Nanobody variants against a bacterial rhodanese domain protein

The surface this nanobody covers runs from the end of its target's first helix, across the adjoining loops and short strands, to the C-terminal tail. It is rich in charged side chains, with a small hydrophobic patch among them. The target is a bacterial rhodanese domain-containing protein.

Target sequence: MYSTIDAETLKQKLDSNEKLHLVEVLAEKEFKRLHIPGAEHIQFGQIAGEAKKRFQKEDEIIVYCADTECSASPTAAKKLDDIGFTNVFDFVGGKKAWKEAGFPMEGEEA

Starting nanobody: QVQLVESGGGLVQPGGRLRLSCAASGFSSTPLSAQWYRQSPGTERELVAAIYVYSDSTDYGDSVKGRFTISRDNAKTTVYLEMNSLKPEDTATYYCSAVYRLELYWGRGTQVTVSS

A model of the two together, with the target as the first chain:
């Protein structure tokens, strides 16, 4: 079972520089255009294979996509949980909620 | 206070190589990621390479893939950019950056000039 996280809680974790993996699961072009500072890119179709290479099972992993209507991040979170990652969060509000909260962004359009 | 200092820039012939270093100080814990950016006069700053500290995964701009390598030294909090097969188009000011506590920190830059 994976958990959900909101923008304010994610901001608190990043403000504290907590050890975590923040992952944008959209296409590479969307990541380069605009992403949360510190995020790395794994397209959701590649999440299982790349996570096994990059992360430990107990690591805190937070996935996100565009907004509340986007299914890529809950699908990625479910897949990570299914393959044995024990500390997985879906940031449900995605880039839209993050930007609307006025929080920092990076990328070509930042 | 946080400080990033680049070094290793210079003048080199086409086909040459350089290694840039970025020394970090003033961070009380490890930054989440580090990057190299570059900017030529009259252009927008572009991402060259990024490294994600806790996964050690890396990413590269399309124009430098296969020629440049970002790496870090765990013991010294130093980030490197190995630049091979340099082209005149790589001429730019190169900036080190790091993401720490949701802020993006910048160095002052180091000049790389690739010219005959």
């Amino acid at each position: 079972m994976y958990s959900t996280i909101d923008a304010e809680t994610l901001k608190q974790k990043l403000d504290s520089n907590e050890k975590l993996h923040l992952v944008e699961v959209l296409a590479e072009k969307e990541f380069k255009r605009l992403h949360i500072p510190g995020a790395e890119h794994i397209q959701f179709g590649q999440i299982a294979g790349e996570a096994k290479k990059r992360f430990q099972k107990e690591d805190e992993i937070i996935v996100y996509c565009a907004d509340t209507e986007c299914s890529a991040s809950p699908t990625a979170a479910k897949k990570l949980d299914d393959i044995g990652f024990t500390n997985v969060f879906d940031f449900v509000g995605g880039k839209k909620a993050w930007k609307e909260a006025g929080f920092p962004m990076e990328g070509e359009e930042a | 206070q946080v400080q990033l200092v680049e070094s290793g820039g210079g003048l080199v012939q086409p086909g040459g190589r350089l290694r840039l270093s970025c020394a970090a100080s003033g961070f009380s814990s490890t930054p989440l990621s580090a990057q190299w950016y570059r900017q030529s006069p009259g252009t927008e700053r572009e991402l060259v390479a990024a490294i994600y500290v806790y996964s050690d995964s890396t990413d590269y701009g399309d124009s430098v893939k296969g020629r440049f390598t970002i790496s870090r030294d765990n013991a010294k909090t130093t980030v490197y950019l190995e630049m091979n097969s340099l082209k005149p188009e790589d001429t730019a000011t190169y900036y080190c950056s790091a993401v720490y506590r949701l802020e993006l920190y910048w160095g002052r830059g180091t000049q790389v000039t690739v010219s005959s």

The structures, and the effect of each change, are computed rather than measured. Numbering runs sequentially along each chain and follows no antibody scheme. Every change is in the binder, and each variant is built on and compared with the current lead, initially the starting nanobody.

1. L32→V shortens a CDR1 leucine that only grazes the target's L14, N17, E18 and L20. From what the model says, this likely diminishes binding greatly. The variant has no reliable placement on the target, and such faint contacts hardly explain so large a loss. The leucine stays.

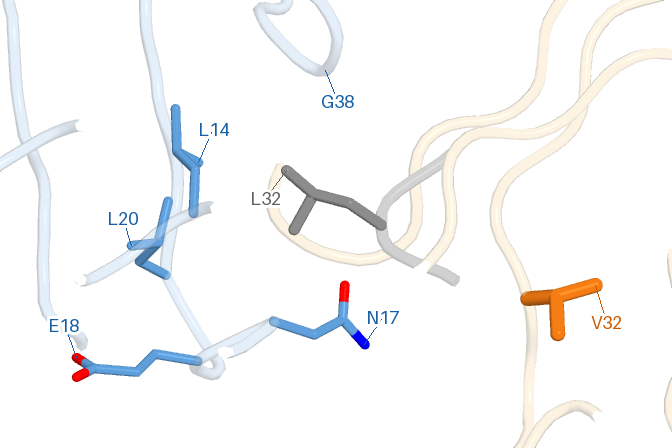
L32→V laid onto the lead's pose near the target's L14, N17, E18 and L20, with the old side chain gray, the new one orange and target residues blue. Only one of the repeated predictions is pictured each time, with dashes for its possible hydrogen bonds; the description keeps to bonds found in a majority of the models.

2. P31→L/R101→E changes a CDR1 proline that brushes the target's N17, and a CDR3 arginine that lies against the target's D15, hydrogen-bonds to its backbone, and bonds to N17 through its own main chain. For this binder, predicted association is strongly disfavored relative to the current lead. No dependable pose emerges. A glutamate beside D15 would plausibly be repelled, but losing the proline's rigidity could also matter.

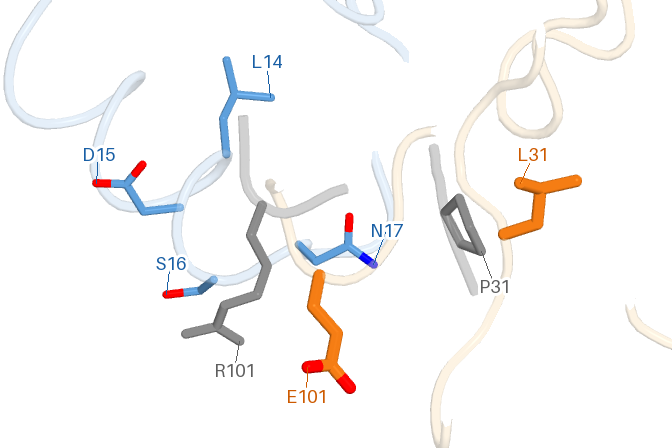
P31→L/R101→E laid onto the lead's pose, with the target's L14, D15, S16 and N17.

3. S29→Y/L32→Q replaces, in CDR1, a serine hydrogen-bonded to the target's N17 and the lightly touching leucine. What the pair produces is weaker predicted binding. The tyrosine merely skims N17 and the glutamine rests against it, while the binder's R101 trades its backbone bond to N17 for side-on contact. The binder's L47 gains contact with the target's E108, and its D59 moves away from the target's E28, yet neither rescues the variant. Disturbed bonding around N17 may be the cost.

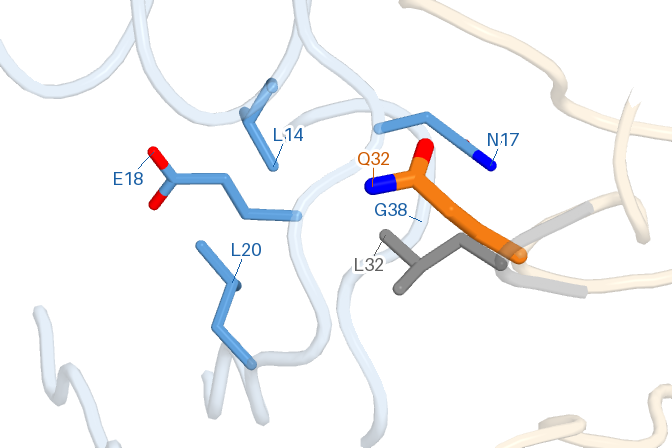
L32→Q among the target's L14, N17, E18, L20 and G38.

4. S57→T adds a methyl group to a CDR2 serine that hydrogen-bonds to the target's E40 and touches its R54. By the model's account, this likely has no real effect on binding. Threonine keeps the R54 contact but loses the bond, which suggests that bond is dispensable, perhaps because the binder's S55 also engages E40. The lead is unchanged.

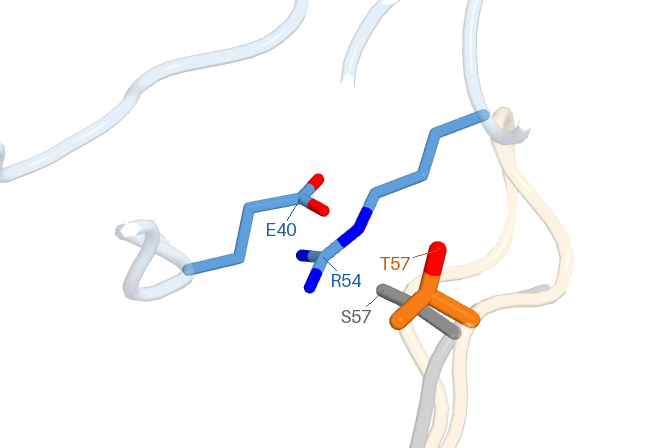
S57→T beside the target's E40 and R54.

5. S29→H/L102→F alters the serine bonded to the target's N17 and a CDR3 leucine nestled among the target's K11, L14, P37, W98 and P104. Modelled association is heavily disfavored against the current lead, and the binder finds no settled position. That largely hydrophobic patch may fit a leucine but not a rigid ring, although the histidine could share the blame.

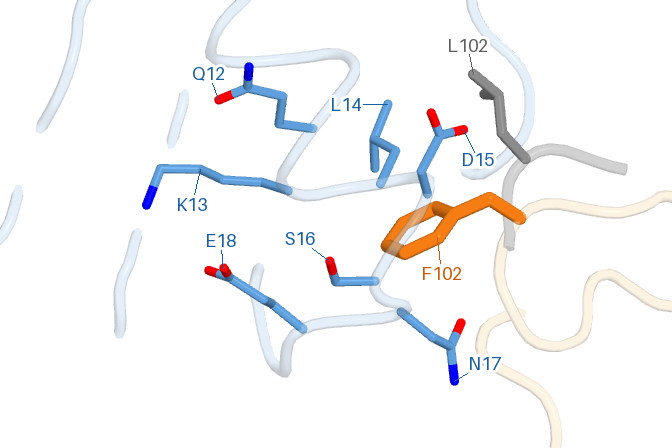
L102→F laid onto the lead's pose, with the target's stretch from Q12 to E18.

6. Y54→F removes the hydroxyl from a CDR2 tyrosine lying against the target's K19. The result is much weaker predicted binding. The ring still meets K19, and the only loss is the backbone bond from the binder's R101 to the target's N17. The hydroxyl may suit these polar surroundings, but the contacts do not account for the size of the drop.

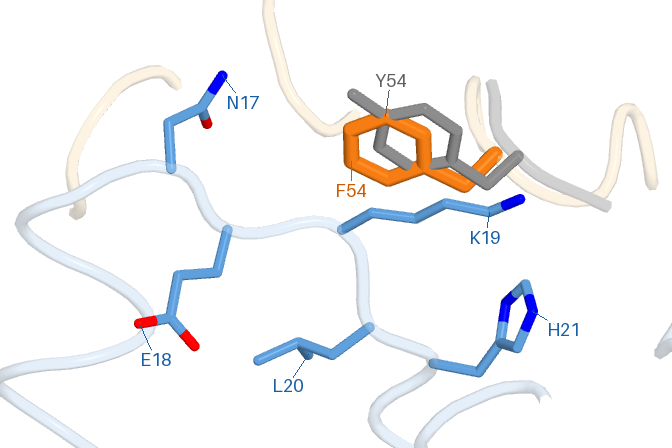
Y54→F beside the target's N17, E18, K19, L20 and H21.

7. Y52→N/Y54→K replaces both CDR2 tyrosines, the first resting on the target's A39 and E40, the second on its K19. The model indicates that this likely diminishes binding sharply, and it cannot place the variant with confidence. Much aromatic surface is gone and a lysine would sit near K19; either could be responsible.

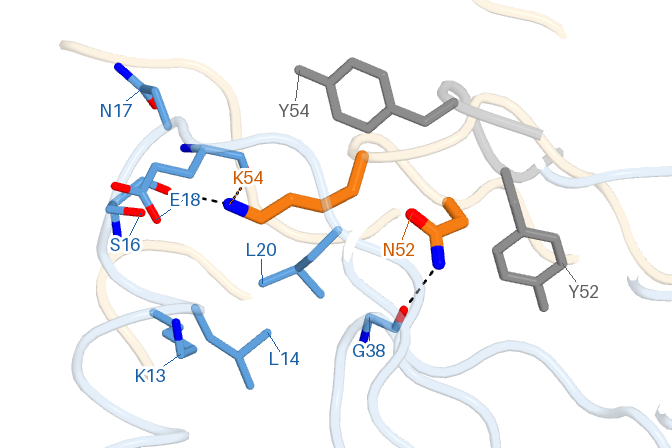
Y52→N/Y54→K, with target residues including L14, N17, E18, L20 and G38.

8. S55→L/R101→D changes the arginine at the target's D15, along with a CDR2 serine that hydrogen-bonds to the target's E40 and touches its R54 and F55. Predicted association falls far below that of the current lead. Again there is no credible pose. Leucine is bulkier and cannot bond to E40, and aspartate would bring like charge to D15, but the two effects cannot be separated.

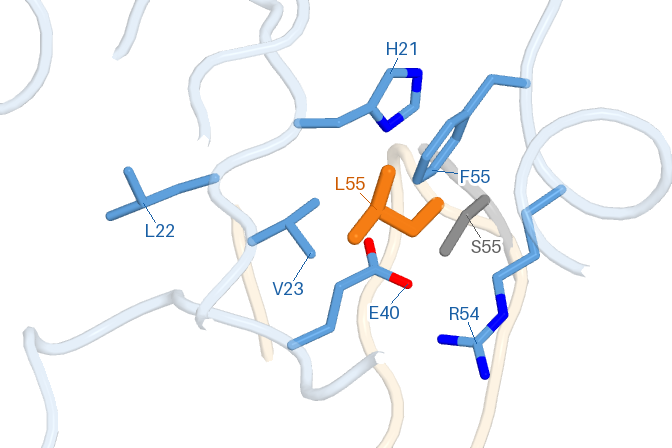
S55→L laid onto the lead's pose, near the target's H21, E40, R54 and F55.

9. Y52→W/L104→I enlarges the ring on the target's A39 and E40 and reshapes a CDR3 leucine that contacts the target's E106. Together they leave computed binding essentially unaltered. Tryptophan keeps the tyrosine's contacts and adds a hydrogen bond to the A39 backbone, and isoleucine still meets E106. The binder's S57 loses touch with the target's R54, however, and its R101 loses the backbone bond to N17. Gains and losses may cancel, and neither change is kept.

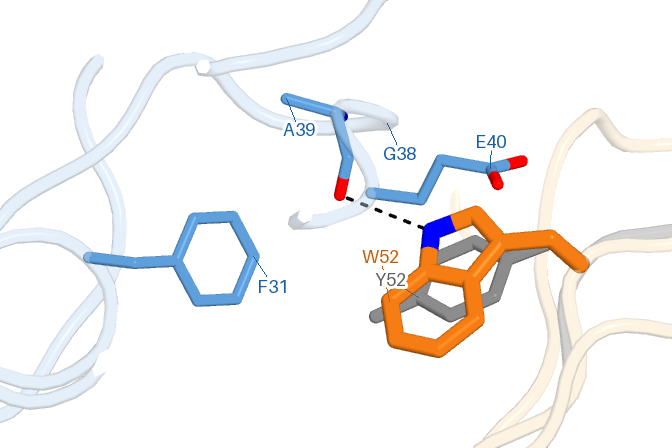
Y52→W with the target's F31, G38, A39 and E40.

10. Y52→W/D59→Y pairs the same tryptophan, in place of the tyrosine on the target's A39 and E40, with replacement of a CDR2 aspartate close to the target's like-charged E28. From what the model says, this likely enhances binding. W52 now reaches the target's F31 as well and bonds to the backbone of G38 and A39. Y59 hydrogen-bonds to E28 and lies along the target's E28 and K32, while the binder's S57 slips off R54. Turning a repulsion into a hydrogen bond is an appealing explanation, since the tryptophan brought no net gain in variant 9, but neither change is tested alone. This becomes the current lead.

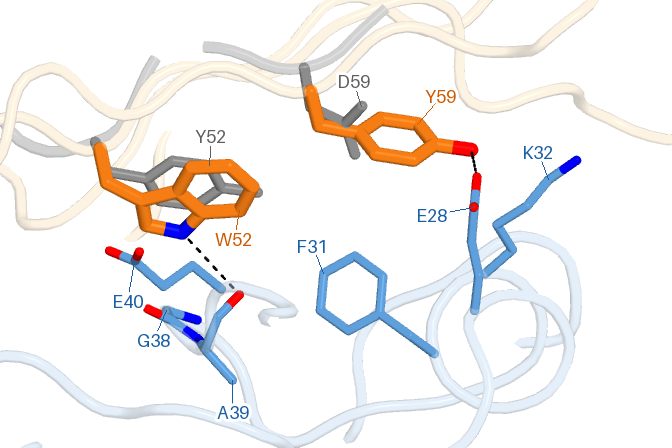
Y52→W/D59→Y with the target's E28, F31, K32, G38, A39 and E40.

11. L32→V returns, now on the new lead, at the CDR1 leucine that skirts the target's L14, N17, E18 and L20. For the binder carrying it, predicted association is favored over the current lead. Valine only brushes the target's N17 and G38, and the binder's S29 loses its bond to N17, so the contacts do not explain the gain. Since the same change was so costly in variant 1, its effect appears to depend on CDR2, whose firmer hold may let CDR1 resettle. The valine is carried forward with W52 and Y59.

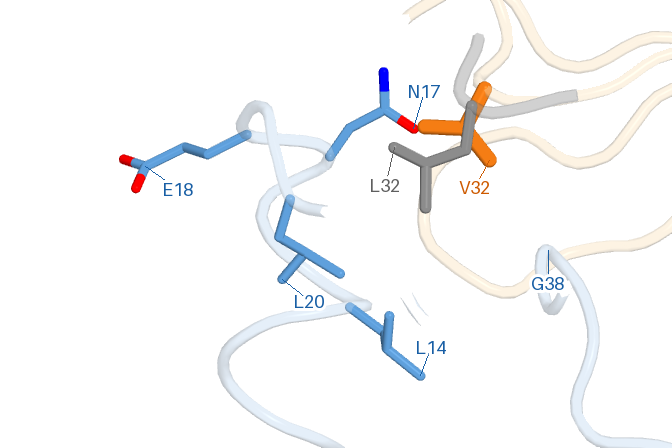
L32→V among the target's L14, N17, E18, L20 and G38.

12. T30→N changes a CDR1 threonine whose backbone hydrogen-bonds to the target's N17. What it produces is much the same predicted binding. Asparagine preserves the bond, as one would expect of a main-chain interaction. The lead keeps its threonine.

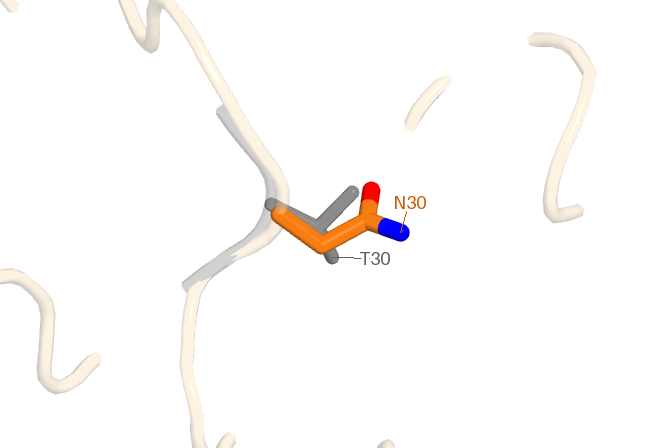
T30→N, with no target residue near enough to be drawn.

13. Y100→F takes the hydroxyl off a CDR3 tyrosine set against the target's N17. According to the model, this likely makes little difference to binding. Phenylalanine holds the same contact, and the binder's Y54 picks up one with the target's E18. Here the ring seems sufficient, in contrast to binder position 54. The change is not adopted.

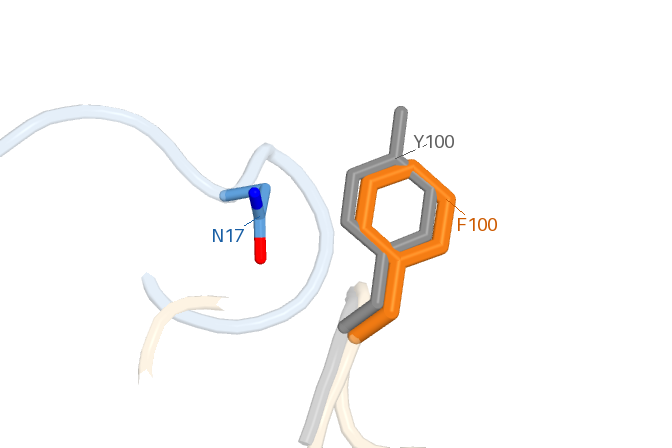
Y100→F beside the target's N17.

14. T58→I replaces a CDR2 threonine in glancing contact with the target's R54. Modelled association is on par with the current lead. Isoleucine makes no consistent contact with the target, so this position probably contributes little. The lead stands.

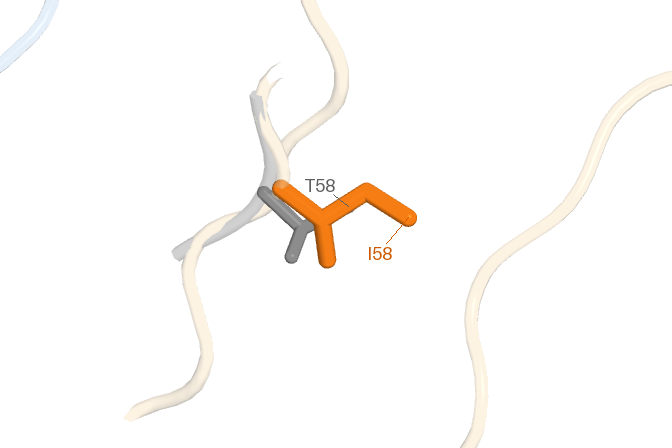
T58→I, with no target residue within drawing range.

15. R101→P replaces the CDR3 arginine that, in the current lead, lies against the target's D15 and N17 and bonds to N17 through its backbone. The outcome is far weaker predicted binding, with no trustworthy pose. Proline removes the long cationic side chain and the backbone NH, and it constrains the loop. Because it carries no charge, repulsion alone cannot explain every loss involving this position; the arginine's own fit probably matters.

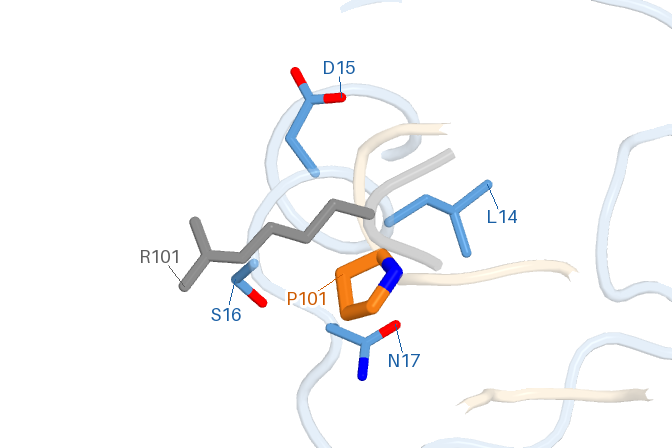
R101→P laid onto the lead's pose, with the target's L14, D15, S16 and N17.

16. S55→E/Y59→G changes, in CDR2, the serine that bonds to the target's E40 and touches its F55, and the tyrosine engaging the target's E28 and K32. The model suggests this likely diminishes binding severely, leaving no well-defined complex. Glutamate would face the like-charged E40, while glycine gives up all the tyrosine's side-chain contacts. Either could suffice, and both are discarded.

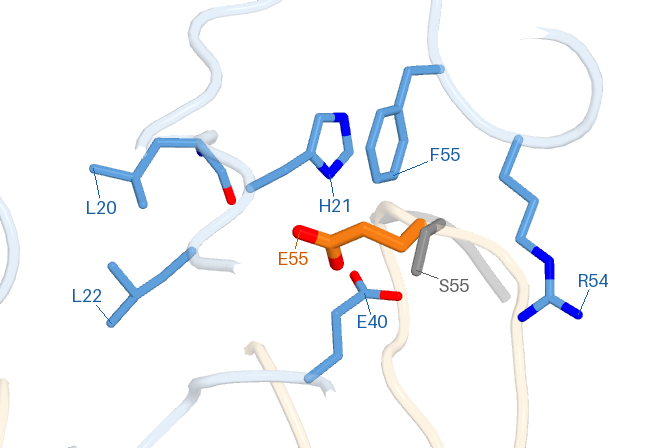
S55→E laid onto the lead's pose, near the target's H21, E40, R54 and F55.

The best design overall is variant 11, carrying L32→V/Y52→W/D59→Y. It is predicted to bind far better than the starting nanobody, with a confidently modelled interface.

Final nanobody: QVQLVESGGGLVQPGGRLRLSCAASGFSSTPVSAQWYRQSPGTERELVAAIWVYSDSTYYGDSVKGRFTISRDNAKTTVYLEMNSLKPEDTATYYCSAVYRLELYWGRGTQVTVSS

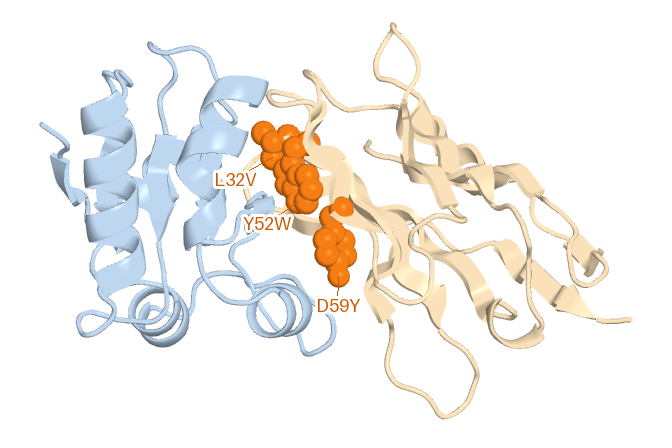
The whole final complex, with the target pale blue, the binder pale orange and the side chains that differ from the start as orange spheres.

In this complex the binder's Q35 and framework residues Y37, R45 and L47 also hold the target's tail, from E106 to A110. Like charges remain close, the binder's E44 to the target's E109 and its D62 to the target's E28. No variant tests these positions.

What the predictions favor against this target is an aromatic, hydrogen-bonding CDR2. That means tryptophan at binder position 52, reaching the backbone of the target's G38 and A39, together with tyrosine at 59 facing E28. It also means keeping tyrosine at 54 over the target's K19 and, less certainly, a small hydroxyl side chain at 55 for E40. In CDR3 they favor arginine at 101 beside the target's D15 and N17, and probably leucine at 102 in the patch around the target's L14, P37 and W98. Valine at binder position 32 is favored only once W52 and Y59 are present, while positions 30, 57, 58 and 100 tolerate the modest changes tried. The predictions argue against phenylalanine at 54 and proline at 101 and, from paired changes only, against extra bulk at 55 or 102 and acidic side chains facing the target's D15, E28 or E40.